Engineer: The target is a tail protein from a viral metagenome, possibly just one domain of it. The site combines an exposed strand edge with loops bearing prolines, aromatic rings and charges. How can a 73-residue minibinder satisfy polar groups while covering nonpolar surface?

Target sequence: MPTSTIRIFKNKQVGKNASITPGTPVYLGKVGPDARFWMDASWAGSGAIKIVQRICDTPEGTYYQPSTAVATTIVASMAAGRNRFSASLVGSEWFKPRVVEKNIATGTIDLTMIIRY

Starting binder: DELLRVLKRLGVRVRREGDNWVLTLPAKASERELAEFQRAVHDKVAQTADFIVDYRPEGLVITAPARAIPELN

Predicted starting complex, target first:
């Protein structure tokens, strides 16, 4: 089964109590019912980070966090290190994650999304 | 062939690296152009081969096996 690897952030700084999101949205495509999603995150900072999903039906639209029973949080809290998280995404073609630093210190993130079709 | 037509219209730089095509849409591209590029390459490649999308300073770069896009040979 083919995979897509989308390198969203490489060595990107996140300031103390700040958040970042990519300028270019991630295209999820029209995936079948068997598609699987992961986020591979590597965080170097003394604080923890949170990663949430934001979606839009168009690439140029205003991205928003889903507010229904579908979980909007991909990573609730992650300390320094590397982890891979399965993603529960609301069905949309366009996606922009937001990485939030939780009030401790500036750090650096690598973020990769993996889609298996 | 829709992919070739889209790549030419958008000004995508095409480069061969070993067994891969490296496709670069310049950083100045609009969000509509970025969307068109990603969709066109994804729709061609995603069912048959692994590929990589990189957000780089020079632009959005997609690397795919050359066999997945034979039209570029």
């Amino acid at each position: 089964m083919p995979t897509s690897t989308i390198r969203i952030f490489k060595n990107k700084q996140v300031g103390k109590n700040a958040s970042i999101t990519p300028g270019t949205p991630v295209y999820l495509g029209k995936v079948g019912p068997d598609a699987r999603f992961w986020m591979d995150a590597s965080w170097a900072g003394s604080g923890a980070i949170k990663i949430v999903q934001r979606i839009c039906d168009t690439p140029e639209g205003t991205y928003y966090q889903p507010s229904t029973a579908v979980a909007t949080t991909i990573v609730a809290s992650m300390a320094a290190g590397r982890n891979r998280f399965s993603a529960s995404l609301v069905g949309s073609e366009w996606f922009k994650p937001r990485v939030v630093e939780k009030n401790i210190a500036t750090g650096t993130i690598d973020l990769t999304m993996i889609i298996r079709y | 062939d829709e992919l070739l037509r889209v790549l030419k219209r958008l000004g995508v730089r095409v480069r061969r690296e070993g067994d891969n095509w490296v496709l670069t849409l310049p950083a100045k591209a609009s969000e509509r152009e970025l969307a068109e590029f990603q969709r066109a390459v994804h729709d061609k490649v995603a069912q048959t081969a692994d590929f990589i999308v990189d957000y780089r300073p020079e632009g959005l770069v997609i690397t795919a096996p050359a066999r997945a896009i034979p039209e570029l040979n």

Analyst: The starting design pairs its third strand with that edge and lays its second helix across the loops. All structures here are computed, so every effect on binding is a prediction, not a measurement. Each variant is compared with the template, the best design so far.

Engineer: Take R32Y. Binder Arg32, on the helix, forms a salt bridge with target Glu60.

Analyst: It ranks level with the template, which stays. Tyr32 finds no steady partner, so the bridge seems dispensable.

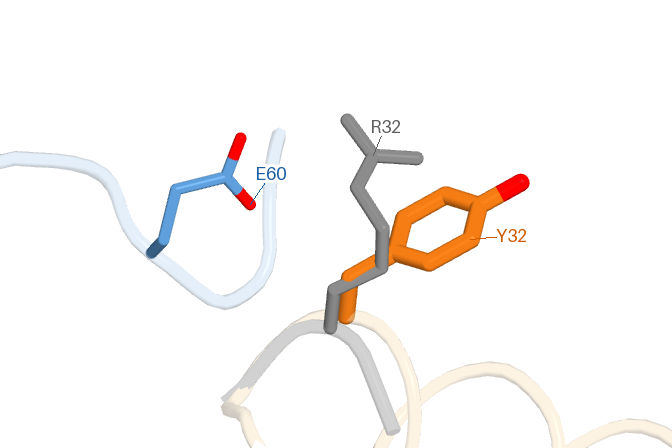
R32Y near target Glu60, with the old side chain gray, the new one orange and target residues blue. These views use one predicted model apiece and draw its polar contacts as dashes; a bond that most other predictions lack is treated as absent in the text.

Engineer: What about A35V? The helix's Ala35 rests against target Pro59 and Trp94.

Analyst: The score is essentially unchanged, so alanine stays. Valine touches the same pair, suggesting room for a little more nonpolar bulk but no reward for it.

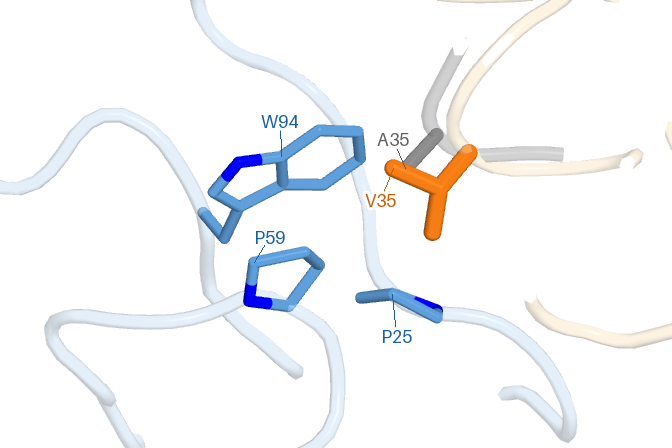
A35V with target Pro25, Pro59 and Trp94.

Engineer: Next door is L34H, where leucine lies against target Thr24.

Analyst: This is far superior by the score and becomes the template. His34 still meets Thr24, while binder Asp50 loses one hydrogen bond to target Thr3. A flat, polar ring may suit the threonine's surroundings, but the contacts don't explain so large a gain.

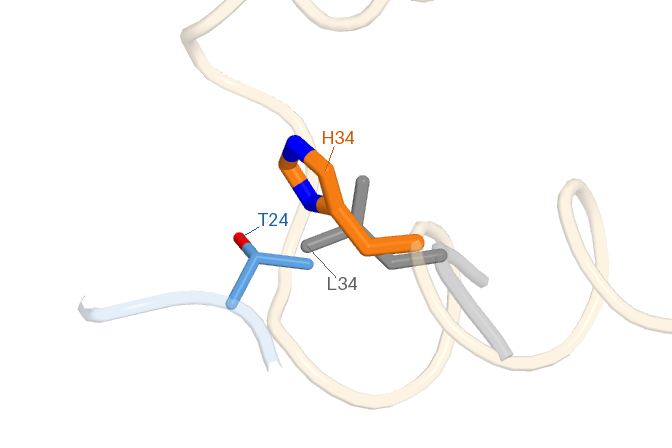
L34H beside target Thr24.

Engineer: And Y55F? On the binder strand, Tyr55 touches target Ile6, Ile8, Pro22 and Thr24, and hydrogen-bonds to the backbone of Arg7, Thr24 and Pro25.

Analyst: The two rank about equally, and tyrosine is kept. Phe55 loses the loop hydrogen bonds and Pro22, but packs against target Pro25 and Val26. The ring probably matters more than the hydroxyl.

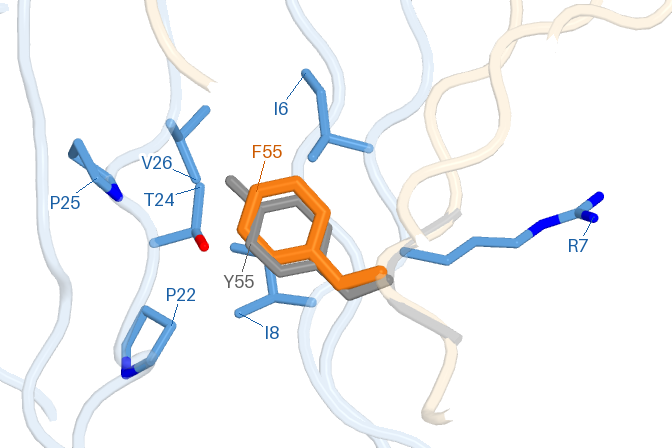
Y55F among target Ile6, Arg7, Ile8, Pro22, Thr24, Pro25 and Val26.

Engineer: Consider H34T+I52N+Y55G. Besides His34 and Tyr55, it replaces the strand's Ile52, which leans on target Arg7.

Analyst: It ranks far lower, and no reliable binding pose emerges. Losing the ring that spans the target's strand and loop is a plausible cause, though the three changes can't be separated.

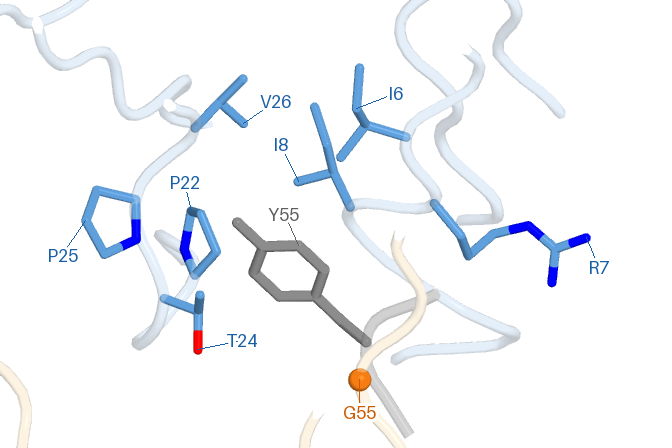
Y55G with target Ile6, Arg7, Ile8 and the Pro22 to Val26 region.

Engineer: Then A49T+F51M+I52T? The binder's loop residue Ala49 grazes target Pro2 and Thr3. Phe51 pairs its backbone with target Thr3 and Thr5 and touches Ser4, while Ile52 meets Arg7.

Analyst: That is computed to be favorable, and all three enter the template. Their contacts persist, and binder Gln47 gains a hydrogen bond to the backbone of target Lys30. Threonine suits strands and methionine is flexible, which may ease the fit, but no single change can be credited.

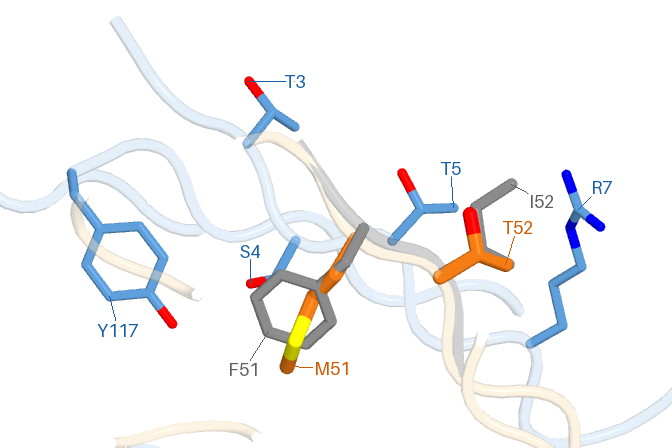
F51M+I52T with target Thr3, Ser4, Thr5, Arg7 and Tyr117.

Engineer: How does R32G+Q38N+D54E fare? Arg32 now only brushes target Glu60. The helix's Gln38 lies on target Tyr27 and hydrogen-bonds to the Pro25 and Tyr27 backbone, and the strand's Asp54 forms a salt bridge with target Arg7.

Analyst: It is inferior by the score. Glu54 keeps the bridge and Gly32 has no steady contact, while Asn38 touches Tyr27 without either hydrogen bond. Shorter reach at 38 may be responsible, or glycine may loosen the helix.

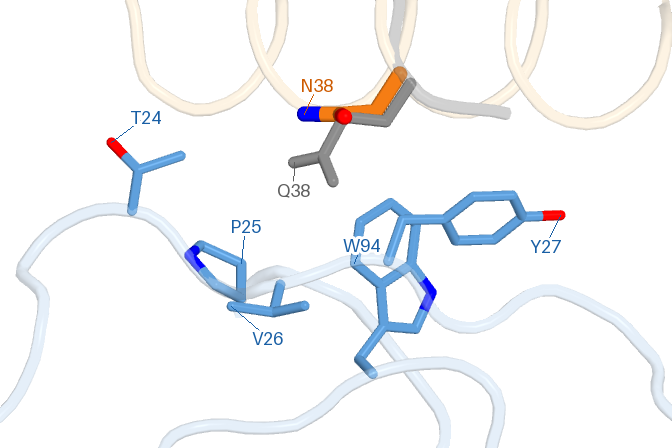
Q38N with target Thr24, Pro25, Val26, Tyr27 and Trp94.

Engineer: What of T49A, reverting a residue that skims target Pro2 and Thr3?

Analyst: The effect is computed to be neutral, and Thr49 remains. Alanine skims the same residues, so the earlier gain probably comes from binder position 51, 52 or both.

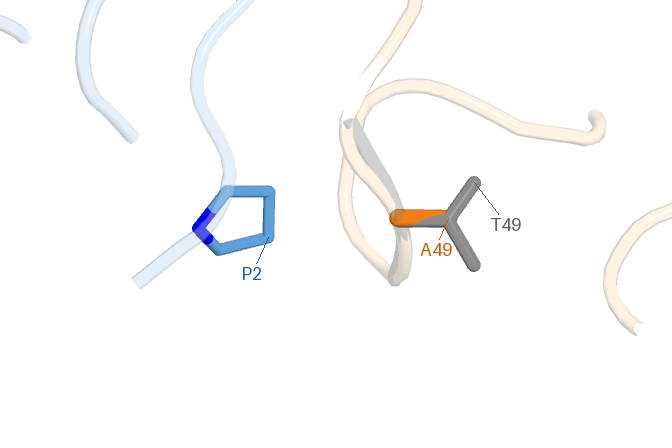
T49A near target Pro2.

Engineer: Now H34D+Y55S, replacing the histidine on target Thr24 and the tyrosine between the target's strand and loop.

Analyst: It is computed to be strongly unfavorable. Asp34 has no steady contact, Ser55 makes only a backbone bond, now to target Thr5, and binder Asp54 loses its bridge to Arg7. Without the two rings, the strand appears to slip.

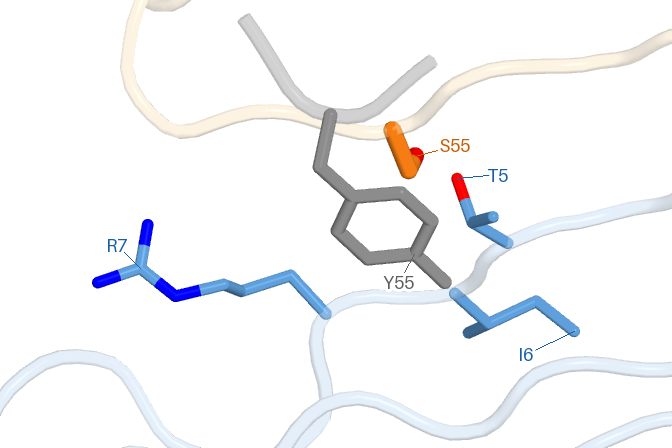
Y55S with target Thr5, Ile6 and Arg7, the old binder laid onto the new pose.

Engineer: And V53S? Binder Val53 pairs its backbone with target Thr5 and Arg7 and packs against Ile6.

Analyst: This single change ranks far lower. Serine keeps those contacts, yet binder Tyr55 loses target Ile6, Ile8 and its backbone bond to Arg7. Valine's branched, nonpolar side chain likely braces the strand and seats that neighbor.

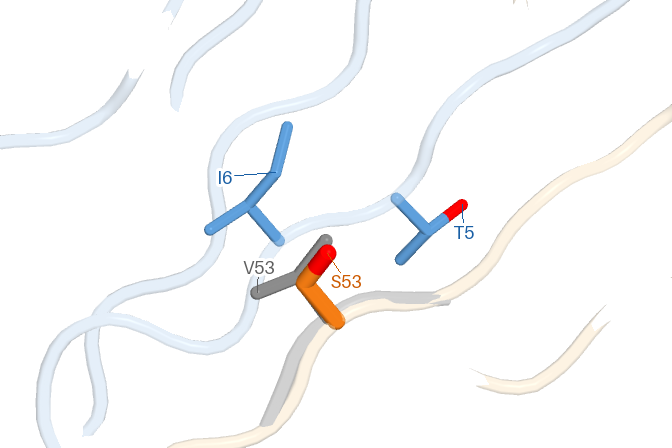
V53S beside target Thr5 and Ile6.

Engineer: Next is R39K+T48S. The helix's Arg39 lies on target Tyr27 and forms a salt bridge with Glu93, while the loop's Thr48 just reaches target Pro2.

Analyst: The variant is much inferior by the score. Lys39 keeps Tyr27 but not the bridge, and Ser48 still grazes Pro2. The pose shifts, costing backbone bonds to target Thr3, Thr5 and Lys30. Arginine's broad guanidinium may be what serves both ring and acid, though the serine could contribute to the loss.

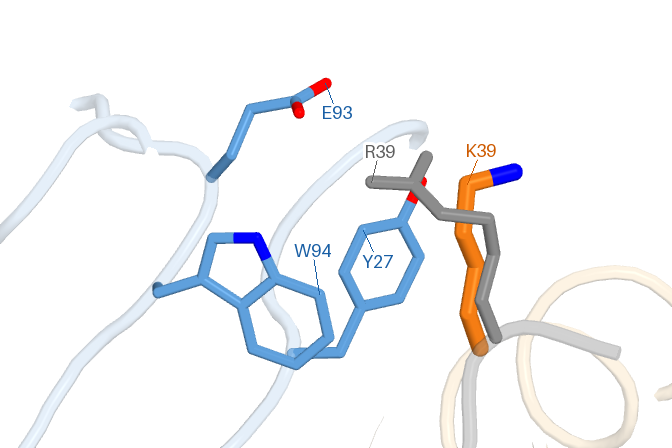
R39K with target Tyr27, Glu93 and Trp94.

Engineer: What about R32I+A35D+L60A? Arg32 brushes target Glu60, Ala35 sits on target Pro59 and Trp94, and Leu60, on the binder's fourth strand, grazes target Thr24.

Analyst: It ranks much lower. Ile32 and Ala60 make no steady contact, Asp35 presses against target Pro25, Pro59 and Trp94, and binder His34 leaves Thr24. Burying a charge among nonpolar rings is probably costly, and trimming Leu60 may also weaken the binder's fold.

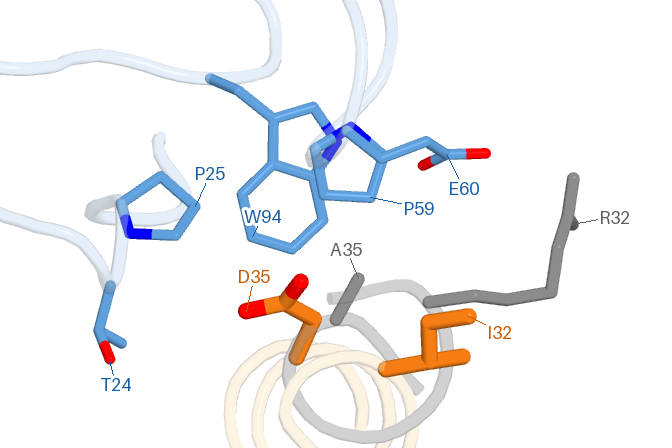
A35D+R32I with target Thr24, Pro25, Pro59, Glu60 and Trp94.

Engineer: Take T52E, where the binder's threonine rests on target Arg7.

Analyst: It is computed to be unfavorable. Glu52 gains a salt bridge to Arg7, but binder Asp54 loses its own, and Tyr55 loses target Pro22 and a bond to Thr24. The two acids seem to compete for one arginine.

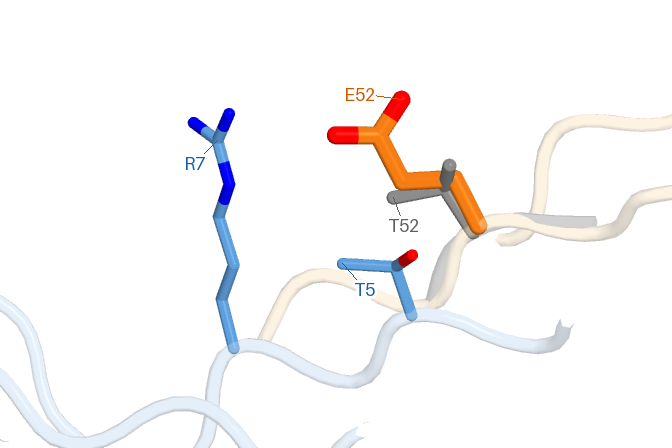
T52E near target Thr5 and Arg7.

Engineer: And H34W, again at the position facing target Thr24?

Analyst: Tryptophan ranks lower than histidine. It still touches Thr24, but binder Tyr55 loses target Ile6 and Pro22, so the larger ring may crowd the tyrosine.

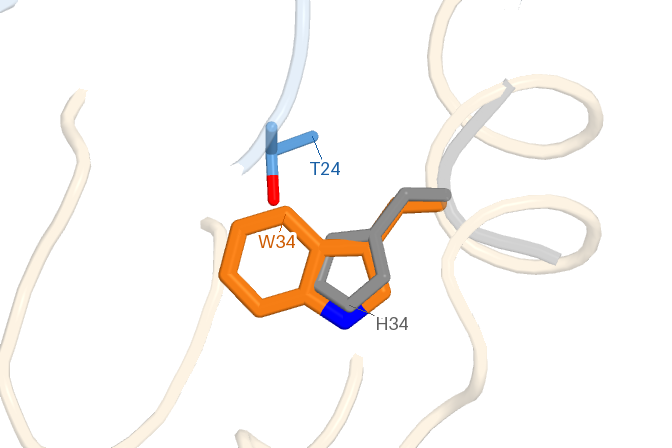
H34W beside target Thr24.

Engineer: Then Q38G, removing the side chain that lies on target Tyr27 and bonds to the loop backbone.

Analyst: By the score it is far inferior. Gly38 hardly reaches Tyr27, and binder Tyr55 again loses target Ile6 and Pro22. Glycine probably leaves a gap and makes the helix less stable.

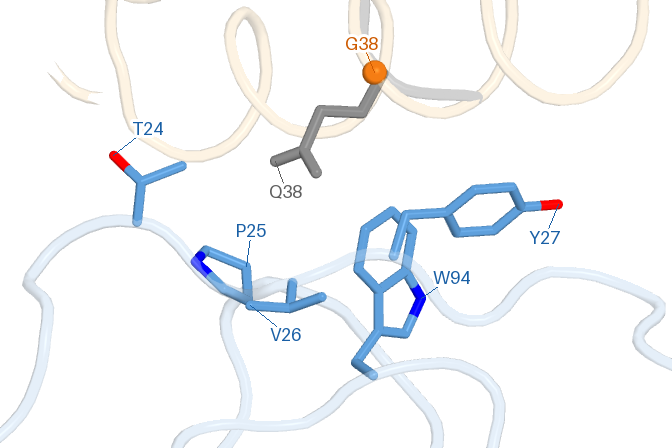
Q38G with target Thr24, Pro25, Val26, Tyr27 and Trp94.

Engineer: How about Q38M+D43L? It replaces that same glutamine and the helix's Asp43, which hydrogen-bonds to target Tyr27.

Analyst: The pair ranks higher and joins the template. Met38 only lightly touches target Thr24, Pro25 and Tyr27, Leu43 packs against Tyr27 and Lys30, and binder Arg39 adds target Trp94. Nonpolar cover around Tyr27 may outweigh the lost hydrogen bonds, although neither change is tested alone.

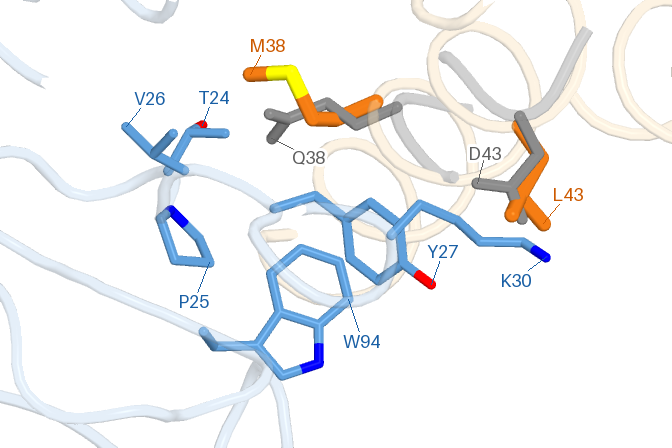
Q38M+D43L with target Thr24, Pro25, Val26, Tyr27, Lys30 and Trp94.

Engineer: Consider D50E. The binder's loop residue Asp50 hydrogen-bonds to the backbone of target Thr3.

Analyst: That is inferior by the score. Glu50 merely grazes Thr3, so the extra methylene probably carries the carboxylate out of position.

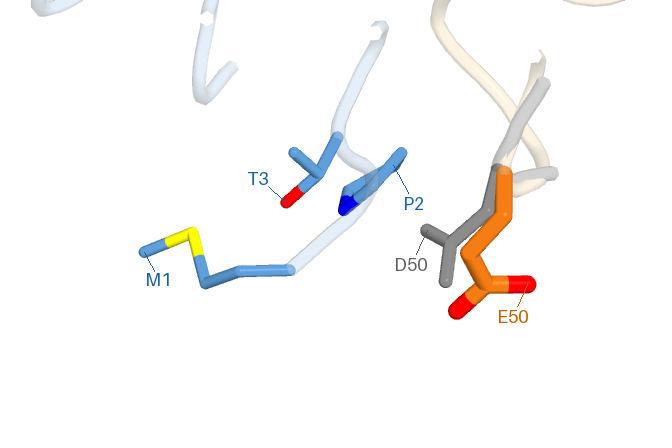
D50E near target Met1, Pro2 and Thr3.

Engineer: And E31Q+H34S+R39W, all on the helix? Glu31 touches target Gly23, His34 meets Thr24, and Arg39 spans Tyr27, Trp94 and Glu93.

Analyst: The combination is computed to be unfavorable. Gln31 adds hydrogen bonds to target Lys96 and the Pro59 backbone, and Ser34 keeps Thr24. Trp39 touches both aromatics and bonds to Tyr27, but cannot form the salt bridge. Losing that bridge or the histidine ring may outweigh the new bonds.

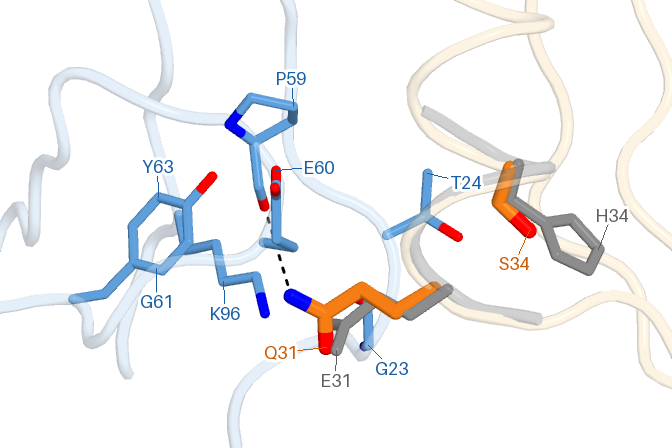
E31Q+H34S with target Gly23, Thr24, Pro59, Glu60, Gly61, Tyr63 and Lys96.

Engineer: What about M38E+Q47R? Met38 brushes target Thr24, Pro25 and Tyr27, and the loop's Gln47 brushes target Pro2 and Lys30.

Analyst: It ranks far lower. Glu38 lies on target Tyr27 and bonds to its backbone, while Arg47 bonds to the Lys30 backbone and touches Tyr117. However, binder Tyr55 loses target Pro22 and a bond to Thr24. A partly buried charge at 38 could be the cost, but Arg47 can't be excluded.

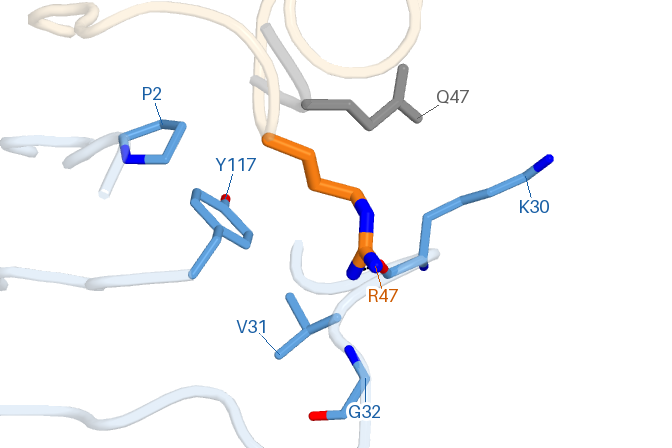
Q47R with target Pro2, Lys30, Val31, Gly32 and Tyr117.

Engineer: Which design comes out on top?

Analyst: The template carrying L34H+Q38M+D43L+A49T+F51M+I52T ranks far higher than the start, with a confidently predicted interface.

Final binder: DELLRVLKRLGVRVRREGDNWVLTLPAKASEREHAEFMRAVHLKVAQTTDMTVDYRPEGLVITAPARAIPELN

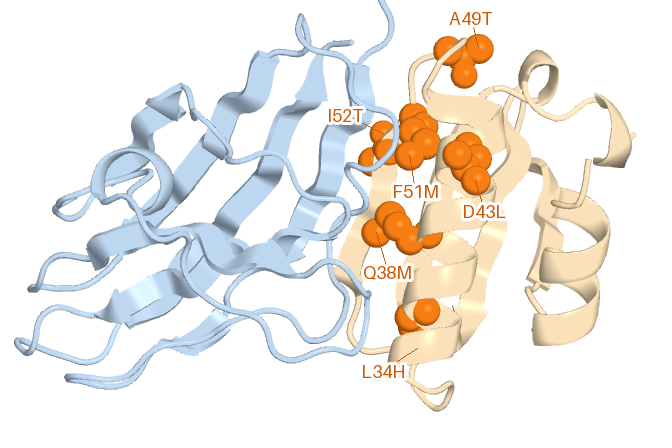
The final complex, target pale blue and binder pale orange, with side chains that differ from the start as orange spheres.

Engineer: So what does this target want from a binder?

Analyst: The predictions favor a strand paired with target Thr3, Thr5 and Arg7 through binder Met51, Val53 and Tyr55, with a branched nonpolar side chain at 53 and an aromatic ring at 55. Alongside, they favor the short Asp50 at target Thr3 and a single acid, Asp54, at Arg7.

On the binder's helix, they favor histidine at 34 against target Thr24, a small nonpolar residue at 35 against Pro59 and Trp94, and probably arginine at 39 to reach Glu93. Methionine at 38 with leucine at 43 suits the surface around target Tyr27. Binder positions 32 and 49 appear tolerant.

The things to avoid are serine at 53, glycine at 38, tryptophan at 34 and glutamate at 50 or 52. Combined changes also argue, less firmly, against acids at 35 or 38 and small residues at 55. A new polar contact is a poor predicted trade when it comes with Tyr55 losing its seat.